Client: An isoleucine on the N-terminal strand of this RidA family protein meets my minibinder through both backbone and side chain. The target is: MNEIVVPAGIAPPAANYALGVVTTEATRWLHTAGVVATRPDGSVPPSIEEQARTVWNNVGAILEAAAMPIASVVNVTTYVVAGVHLAPVMAARDRFMDGHLAASTLVVVPALARPDWLVEISLVAAR

My starting binder is: SEKEENLRFLSDAIAKIESSPERNTPLNQQRLRILRSIRSKMRSGKVARIEERDGALVAYMANGLVIRYVGLFD

Predicted structure:
């Protein structure tokens, strides 16, 4: 069972995520790799808007293959390259999560492993 | 019905915060966003039922998952 914690006495999230998630008695865990915006044909779209959508489509395919629903996602880590507009990245996450709250970290980095990669996401799901 | 009772519980909890002189604190605004989201999901059938247990809200999802929310109530 996953528990979303809404603590008093600290600043609440400025976006649609949970400050903490407690997982108890989970029997199935999914840890994804760092997922980037590679399409099935190997291409990477040029815009951050398209890359953010593509990353979440790829995450969705991983969750589906593992039989892990969105509501089982407990932690999301997002890496974004410096100079990229964050609003499309946050909008794509919010659209995918459809009101589900997971713990979330977003970090701005100088570069990812390839120069055309603008966003990389890994997550953990537990049920 | 249990669904109507659950929706009334959520609406009463929302109204209590909305009528509070502290409604605009960041904490209470976050509580409102979460309660409204759960109510919307119950209306659409994504949440099958709720209960209050040990000061927490427990949501039973239509897909069989259970999500517990701690800190929604004073």
């Amino acid at each position: 069972m996953n528990e979303i914690v809404v603590p008093a006495g600290i600043a609440p999230p400025a976006a649609n995520y949970a400050l903490g998630v407690v997982t108890t008695e989970a029997t199935r865990w999914l840890h994804t790799a760092g997922v980037v915006a590679t399409r099935p044909d190997g291409s990477v779209p040029p815009s951050i808007e398209e890359q953010a959508r593509t990353v979440w489509n790829n995450v969705g395919a991983i969750l589906e293959a593992a039989a892990m629903p969105i509501a089982s996602v407990v932690n999301v880590t997002t890496y974004v390259v410096a100079g990229v507009h964050l609003a499309p990245v946050m909008a794509a996450r919010d659209r995918f999560m459809d009101g589900h709250l997971a713990a979330s970290t977003l970090v701005v980095v100088p570069a990812l492993a390839r120069p055309d990669w603008l966003v990389e996401i890994s997550l953990v799901a537990a049920r | 019905s249990e669904k109507e009772e659950n929706l009334r519980f959520l609406s009463d909890a929302i109204a209590k915060i909305e009528s509070s002189p502290e409604r605009n604190t960041p904490l209470n605004q976050q509580r409102l966003r979460i309660l409204r989201s759960i109510r919307s999901k119950m209306r659409s059938g994504k949440v099958a039922r709720i209960e209050e247990r040990d000061g927490a809200l427990v949501a039973y999802m239509a897909n069989g998952l259970v999500i517990r929310y701690v800190g929604l109530f004073d």

Consultant: The structures here are modelled, so every effect on binding is a prediction, not a measurement. The binder's third strand pairs with the target around that isoleucine, I4, while its second helix lies against nearby loops. Each mutant is compared with the reference, the best binder so far.

Client: What about K41->R + N63->D? Helix residue K41 hydrogen-bonds to target D98's backbone and touches G99; loop residue N63 grazes target P69.

Consultant: The modelled interface improves, making this the reference. R41 bonds to target G99's backbone instead, and D63 settles against P69. Either could be responsible.

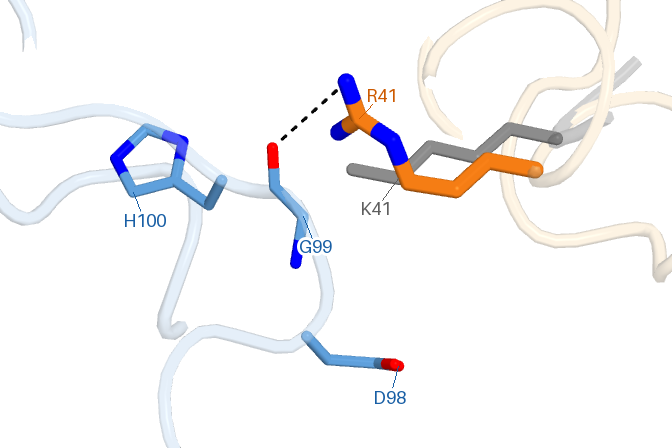
K41->R beside target D98, G99 and H100, with the old side chain gray, the new orange and target residues blue. Here and below, any dashes link polar atoms that lie close in one sampled model; the text counts only contacts that most of the models share.

Client: And R41->S + V70->Y? R41 holds target G99; strand residue V70 touches target E3 and pairs with the I4 and V6 backbones.

Consultant: It comes out far behind in the prediction, without a reliable pose. Bulky tyrosine may disrupt strand pairing, or serine may fall short of the loop.

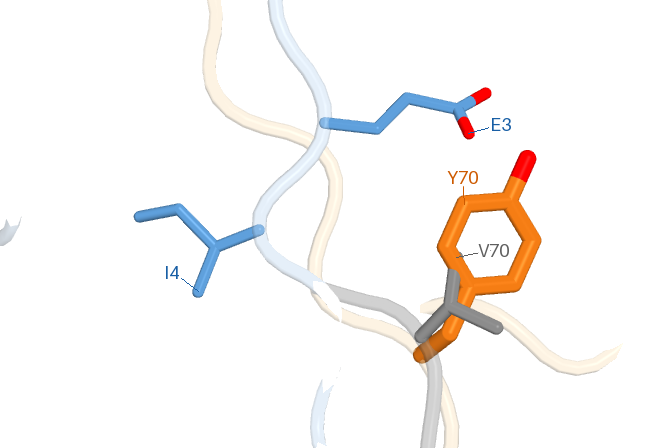
V70->Y, overlaid on the reference pose, near target E3 and I4.

Client: Q30->F + S37->N + V67 in place of isoleucine, that is, I67->V? On the helix, Q30 contacts target V6, P12 and P13, and S37 brushes G99; strand residue I67 meets target I4.

Consultant: This is predicted to improve binding, and all three carry forward. F30 and V67 keep the same partners, while N37 has no steady one. Phenylalanine plausibly suits the nonpolar valine and proline surface better than an amide, though its effect isn't isolated.

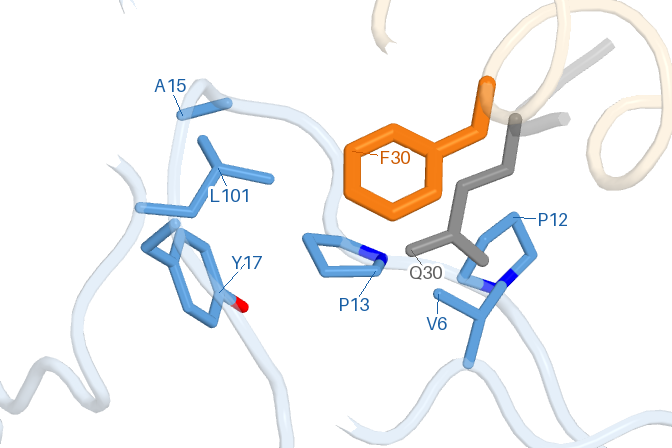
Q30->F among target V6, P12 and P13.

Client: What of R33->Q + I34->Q + L65->R + R68->E? Respectively, they bond to target N16, touch L101, cover P69, A71, S72 and R127, and salt-bridge E3.

Consultant: The modelled interface deteriorates sharply, and no dependable pose emerges. Repulsion could contribute: E68 would face target E3, and R65 target R127.

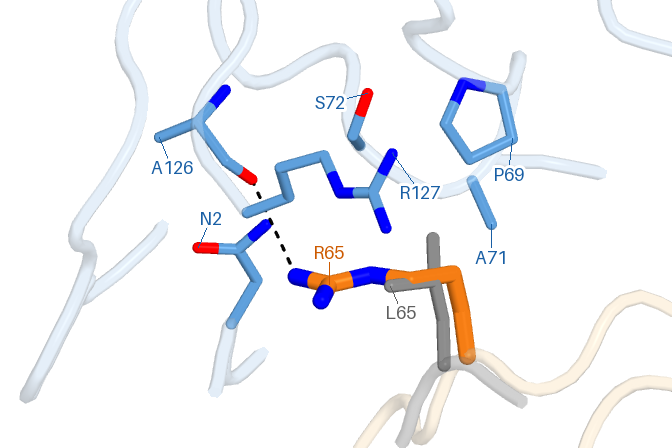
L65->R near target P69, A71, S72 and R127.

Client: V67->L + Y69->N? Both binder side chains rest on target I4.

Consultant: That is predicted to impair binding greatly. L67 only skims target N2, A71 and H100, and N69 hardly reaches I4, suggesting lost hydrophobic packing around that isoleucine.

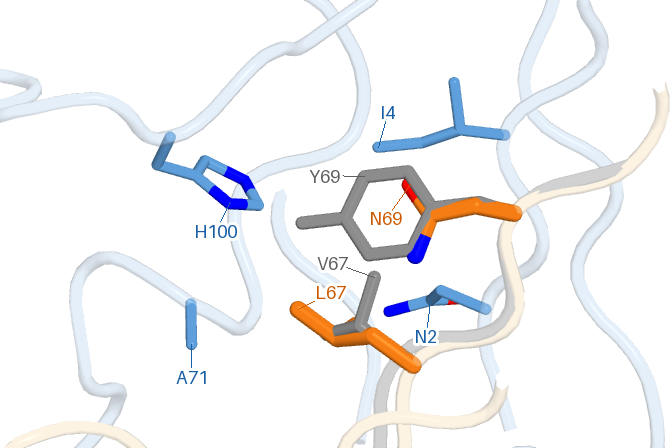
V67->L + Y69->N around target N2, I4, A71 and H100.

Client: How does F30->R + R33->Q fare? F30 covers target V6, P12 and P13, and R33 bonds to target N16.

Consultant: Far behind in the prediction, with a different pose. R30 just brushes target A8 and I10 through P12, and Q33 has no lasting partner. The nonpolar patch probably accommodates charge poorly.

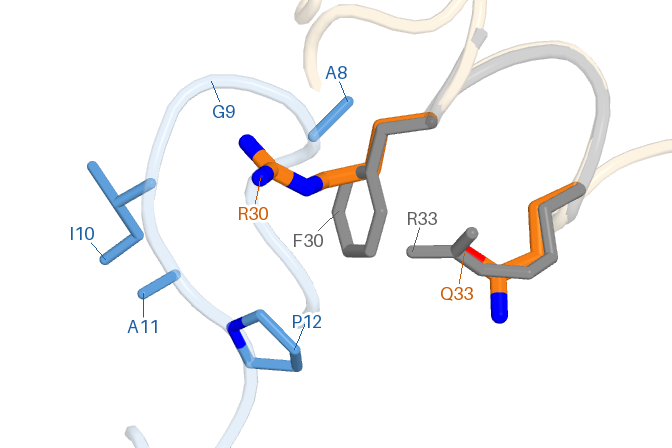
F30->R + R33->Q, with the binders superimposed, near target A8 through P12.

Client: F30->D + V66->I? F30 sits on that patch, and strand residue V66 on target M1.

Consultant: The modelled interface deteriorates badly. D30 loses target P13, I66 only grazes M1 and N2, and binder P26 and I34 lose their packing. The cost of burying a carboxylate may unsettle the helix.

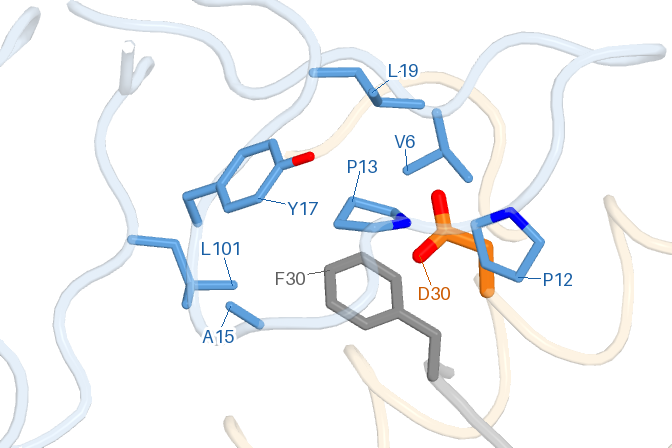
F30->D beside target V6, P12 and P13.

Client: And F30->Q + D63->N + V67->I? These touch the target's proline patch, P69 and I4, respectively.

Consultant: Restoring these starting residues is predicted to impair binding severely. Q30 and I67 keep their partners, but N63 loosens. Binder I34 shifts from target L101 to V6, while R33 and N37 gain hydrogen bonds to the target backbone. Those bonds apparently cannot replace the reference's packing.

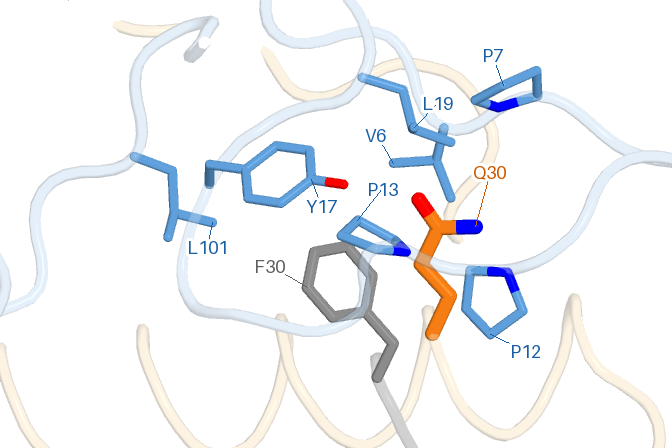
F30->Q near target V6, P12, P13 and L101.

Client: P26->V + V67->M? Helix residue P26 lies against target P12, and V67 against I4.

Consultant: The prediction puts it far behind. V26 retains target P12, M67 reaches N2 and H100 besides I4, and binder R33 gains a bond to target A15's backbone. These contacts don't explain the drop.

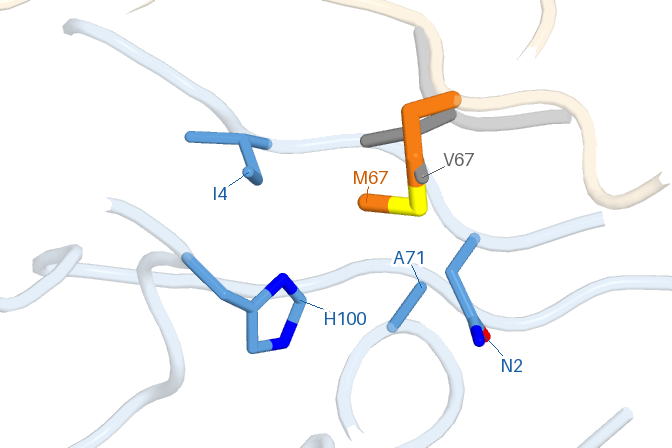
V67->M among target N2, I4, A71 and H100.

Client: What about V47->I + R53->Q + A59->V + L65->S? Only L65, on the third strand, steadily contacts the target, at P69, A71, S72 and R127.

Consultant: It comes out ahead in the prediction and becomes the reference. S65 merely skims target P69 and A71, and the others still lack steady contacts. Leucine there seems dispensable, but the contacts leave the gain unexplained.

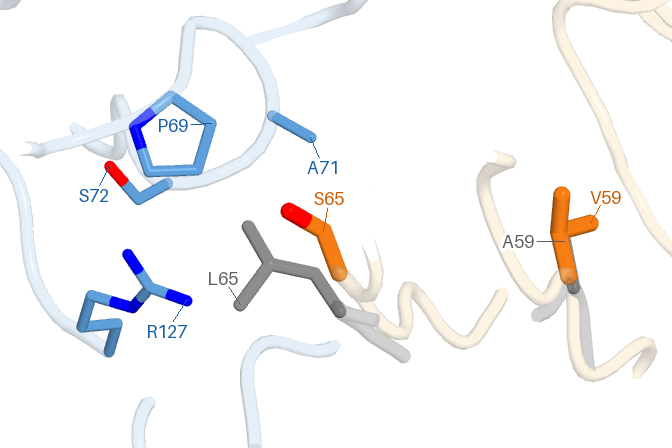
L65->S + A59->V with target P69, A71, S72 and R127.

Client: V70->S + G71->L? V70 touches target E3 and pairs with I4 and V6; the binder's loop residue G71 grazes V6.

Consultant: Here the modelled interface deteriorates greatly. L71 rests on target V6, but S70 keeps only the backbone bond to I4. Serine favors strands less than valine does, so the pairing may fray.

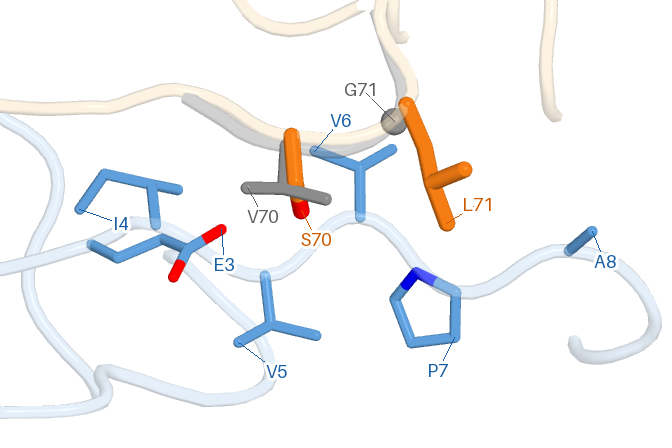
V70->S + G71->L along target E3 through A8.

Client: P26->R + L27->E + G71->A? P26 meets target P12, L27 meets A8, and G71 lightly touches V6.

Consultant: They are predicted to impair binding heavily. Those contacts all persist, and E27 adds a bond to target G9's backbone, so the cause is unclear. Perhaps charges suit this nonpolar loop poorly.

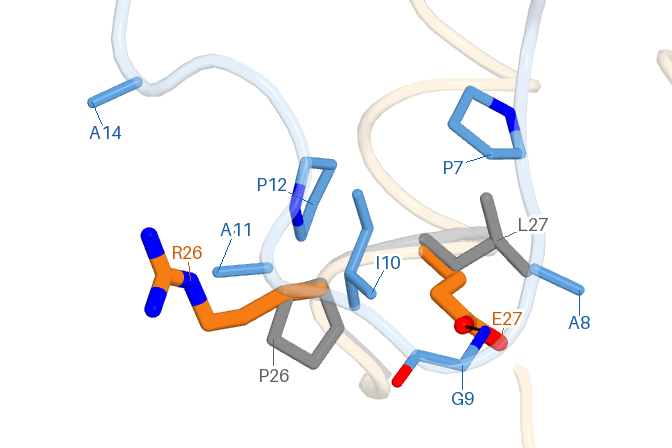
L27->E + P26->R beside target A8, G9 and P12.

Client: And L27->Q + R41->T + S65->F + Y69->N? In order, they touch target A8, G99, P69 and A71 faintly, and I4.

Consultant: This mutant falls far behind in the prediction and cannot be placed reliably. Y69->N again accompanies a large loss, which may implicate packing on target I4 without isolating it.

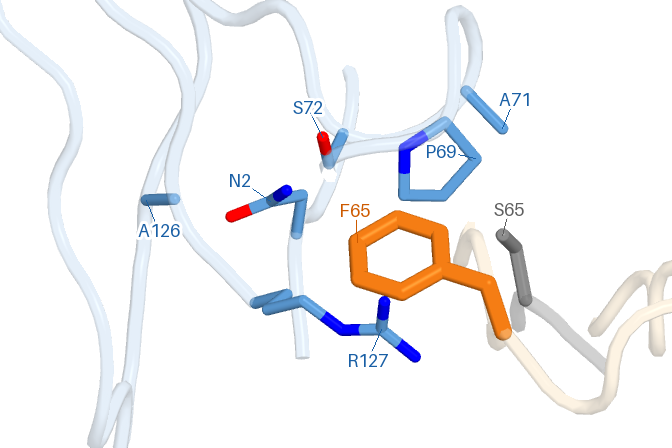
S65->F near target P69, A71 and R127.

Client: R33->T + V66->I + Y69->V? Their target partners are N16, M1 and I4.

Consultant: The modelled interface deteriorates. I66 and V69 keep their partners and binder R41 gains a bond to target G99's backbone, but T33 scarcely reaches N16. Threonine is probably too short for arginine's hydrogen bond.

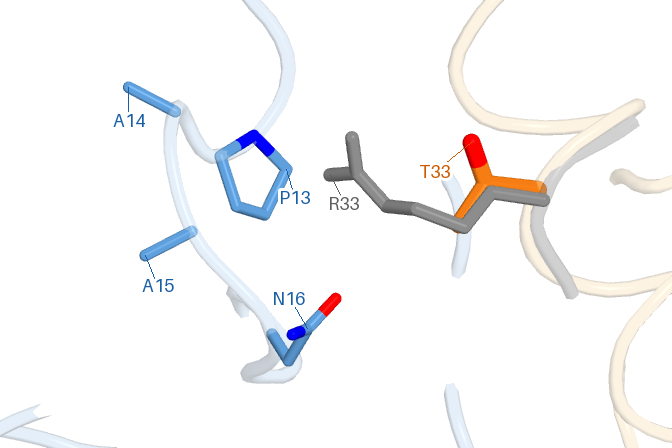
R33->T beside target P13 through N16.

Client: How about E22->G + T25->S + R41->Q + M42->L? Only R41 has a steady partner, target G99.

Consultant: Predicted binding is essentially unchanged, so the reference stays. Q41 bonds to target D98's backbone, while binder N37 loses the G99 contact it makes in the current reference. These may offset each other.

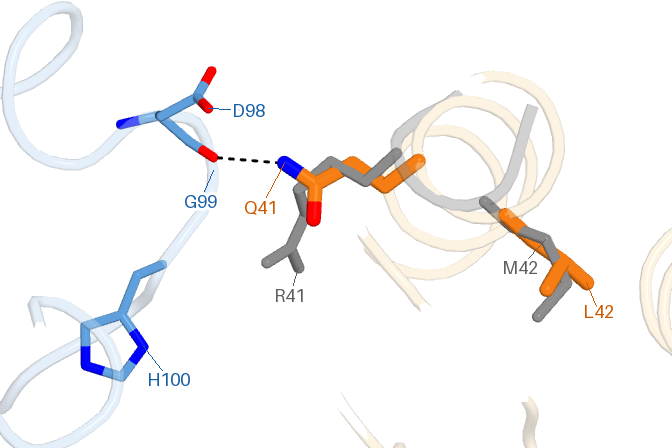
R41->Q + M42->L near target D98, G99 and H100.

Client: N37->R + V67->S + R68->H? N37 touches target G99, V67 touches I4, and R68 pairs with the target strand and salt-bridges E3.

Consultant: The replacements are predicted to impair binding greatly. R37 keeps target G99, and H68 keeps the backbone pairing but loses the salt bridge. S67 leaves target I4. Binder R41 trades G99 for a hydrogen bond and salt bridge with target D98, apparently too little to offset the strand's losses.

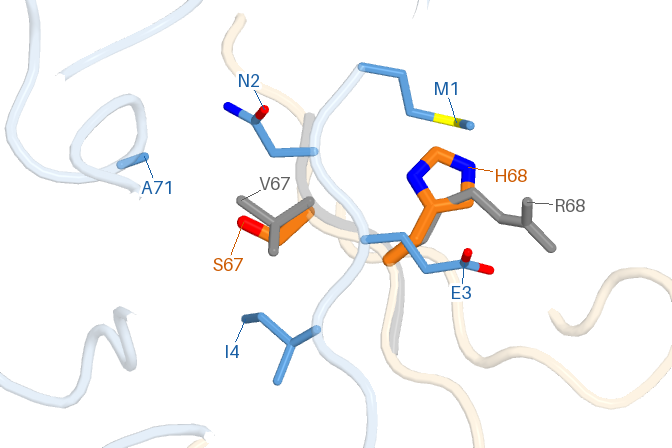
R68->H + V67->S beside target M1 through I4 and A71.

Client: F30->V + N37->Y + V66->I? These lie on the target's proline patch, G99 and M1.

Consultant: In the prediction it lands far behind. Y37 and I66 hold their partners, but V30 reaches only target P12, and binder R41 leaves G99. Valine is likely too small to span the patch.

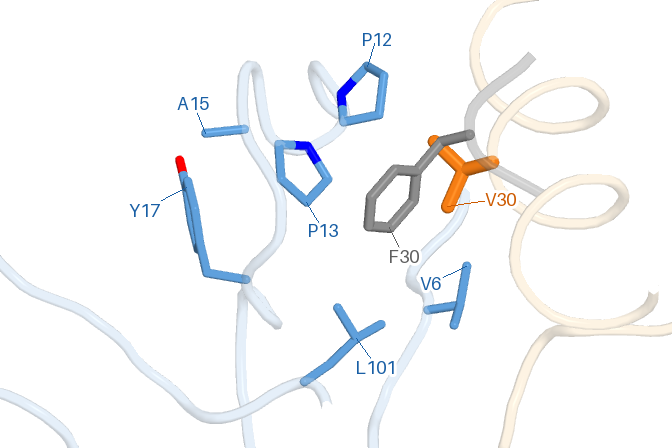
F30->V among target V6, P12 and P13.

Client: And R33->E + N37->D + Y69->A + G71->P? They contact target N16, G99, I4 and, lightly, V6.

Consultant: The modelled interface deteriorates drastically, leaving no trustworthy pose. The new acids might be repelled near target D98, alanine would cover less of I4, and proline could distort the strand's end.

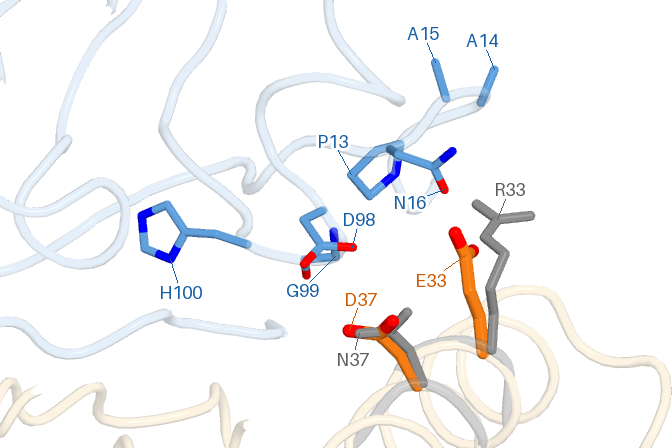
R33->E + N37->D, overlaid on the reference pose, near target N16, D98 and G99.

Client: Which design is best overall?

Consultant: The one carrying Q30->F + S37->N + K41->R + V47->I + R53->Q + A59->V + N63->D + L65->S + I67->V. It comes out far ahead of the start in the prediction, with a confidently modelled interface: SEKEENLRFLSDAIAKIESSPERNTPLNQFRLRILRNIRSRMRSGKIARIEEQDGALVVYMADGSVVRYVGLFD

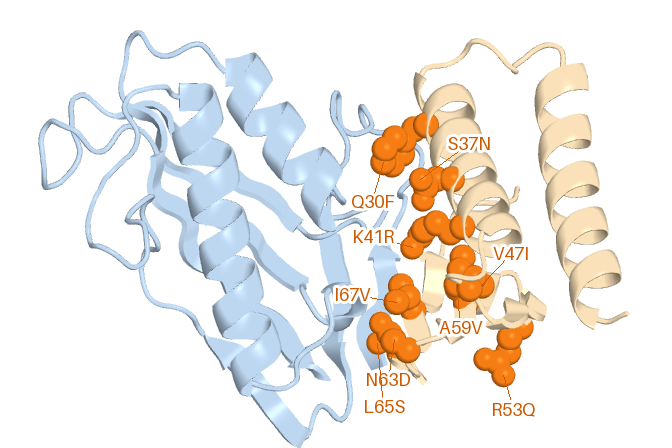
The final complex, with the target pale blue, the binder pale orange and side chains differing from the start as orange spheres.

Client: What does this target want from a binder?

Consultant: The predictions favor a strand paired with the target's N2, I4 and V6 backbones through binder R68 and V70. Along it, compact V67 and aromatic Y69 cover target I4, V66 meets M1, and R68's positive charge complements E3.

On the helix, they favor a large nonpolar side chain like F30 across target V6, P12 and P13, supported by nonpolar P26, L27 and I34. Long, polar R33 reaches target N16, and loop residue K46 salt-bridges target D98. Binder position 41 seems to accept glutamine as well as arginine, and 65 can be small.

They argue against charged or small residues at binder position 30, longer or polar ones at 67, shortening 33 or 69, and disturbing R68 or V70. Because the replacements come in groups, each preference remains an inference.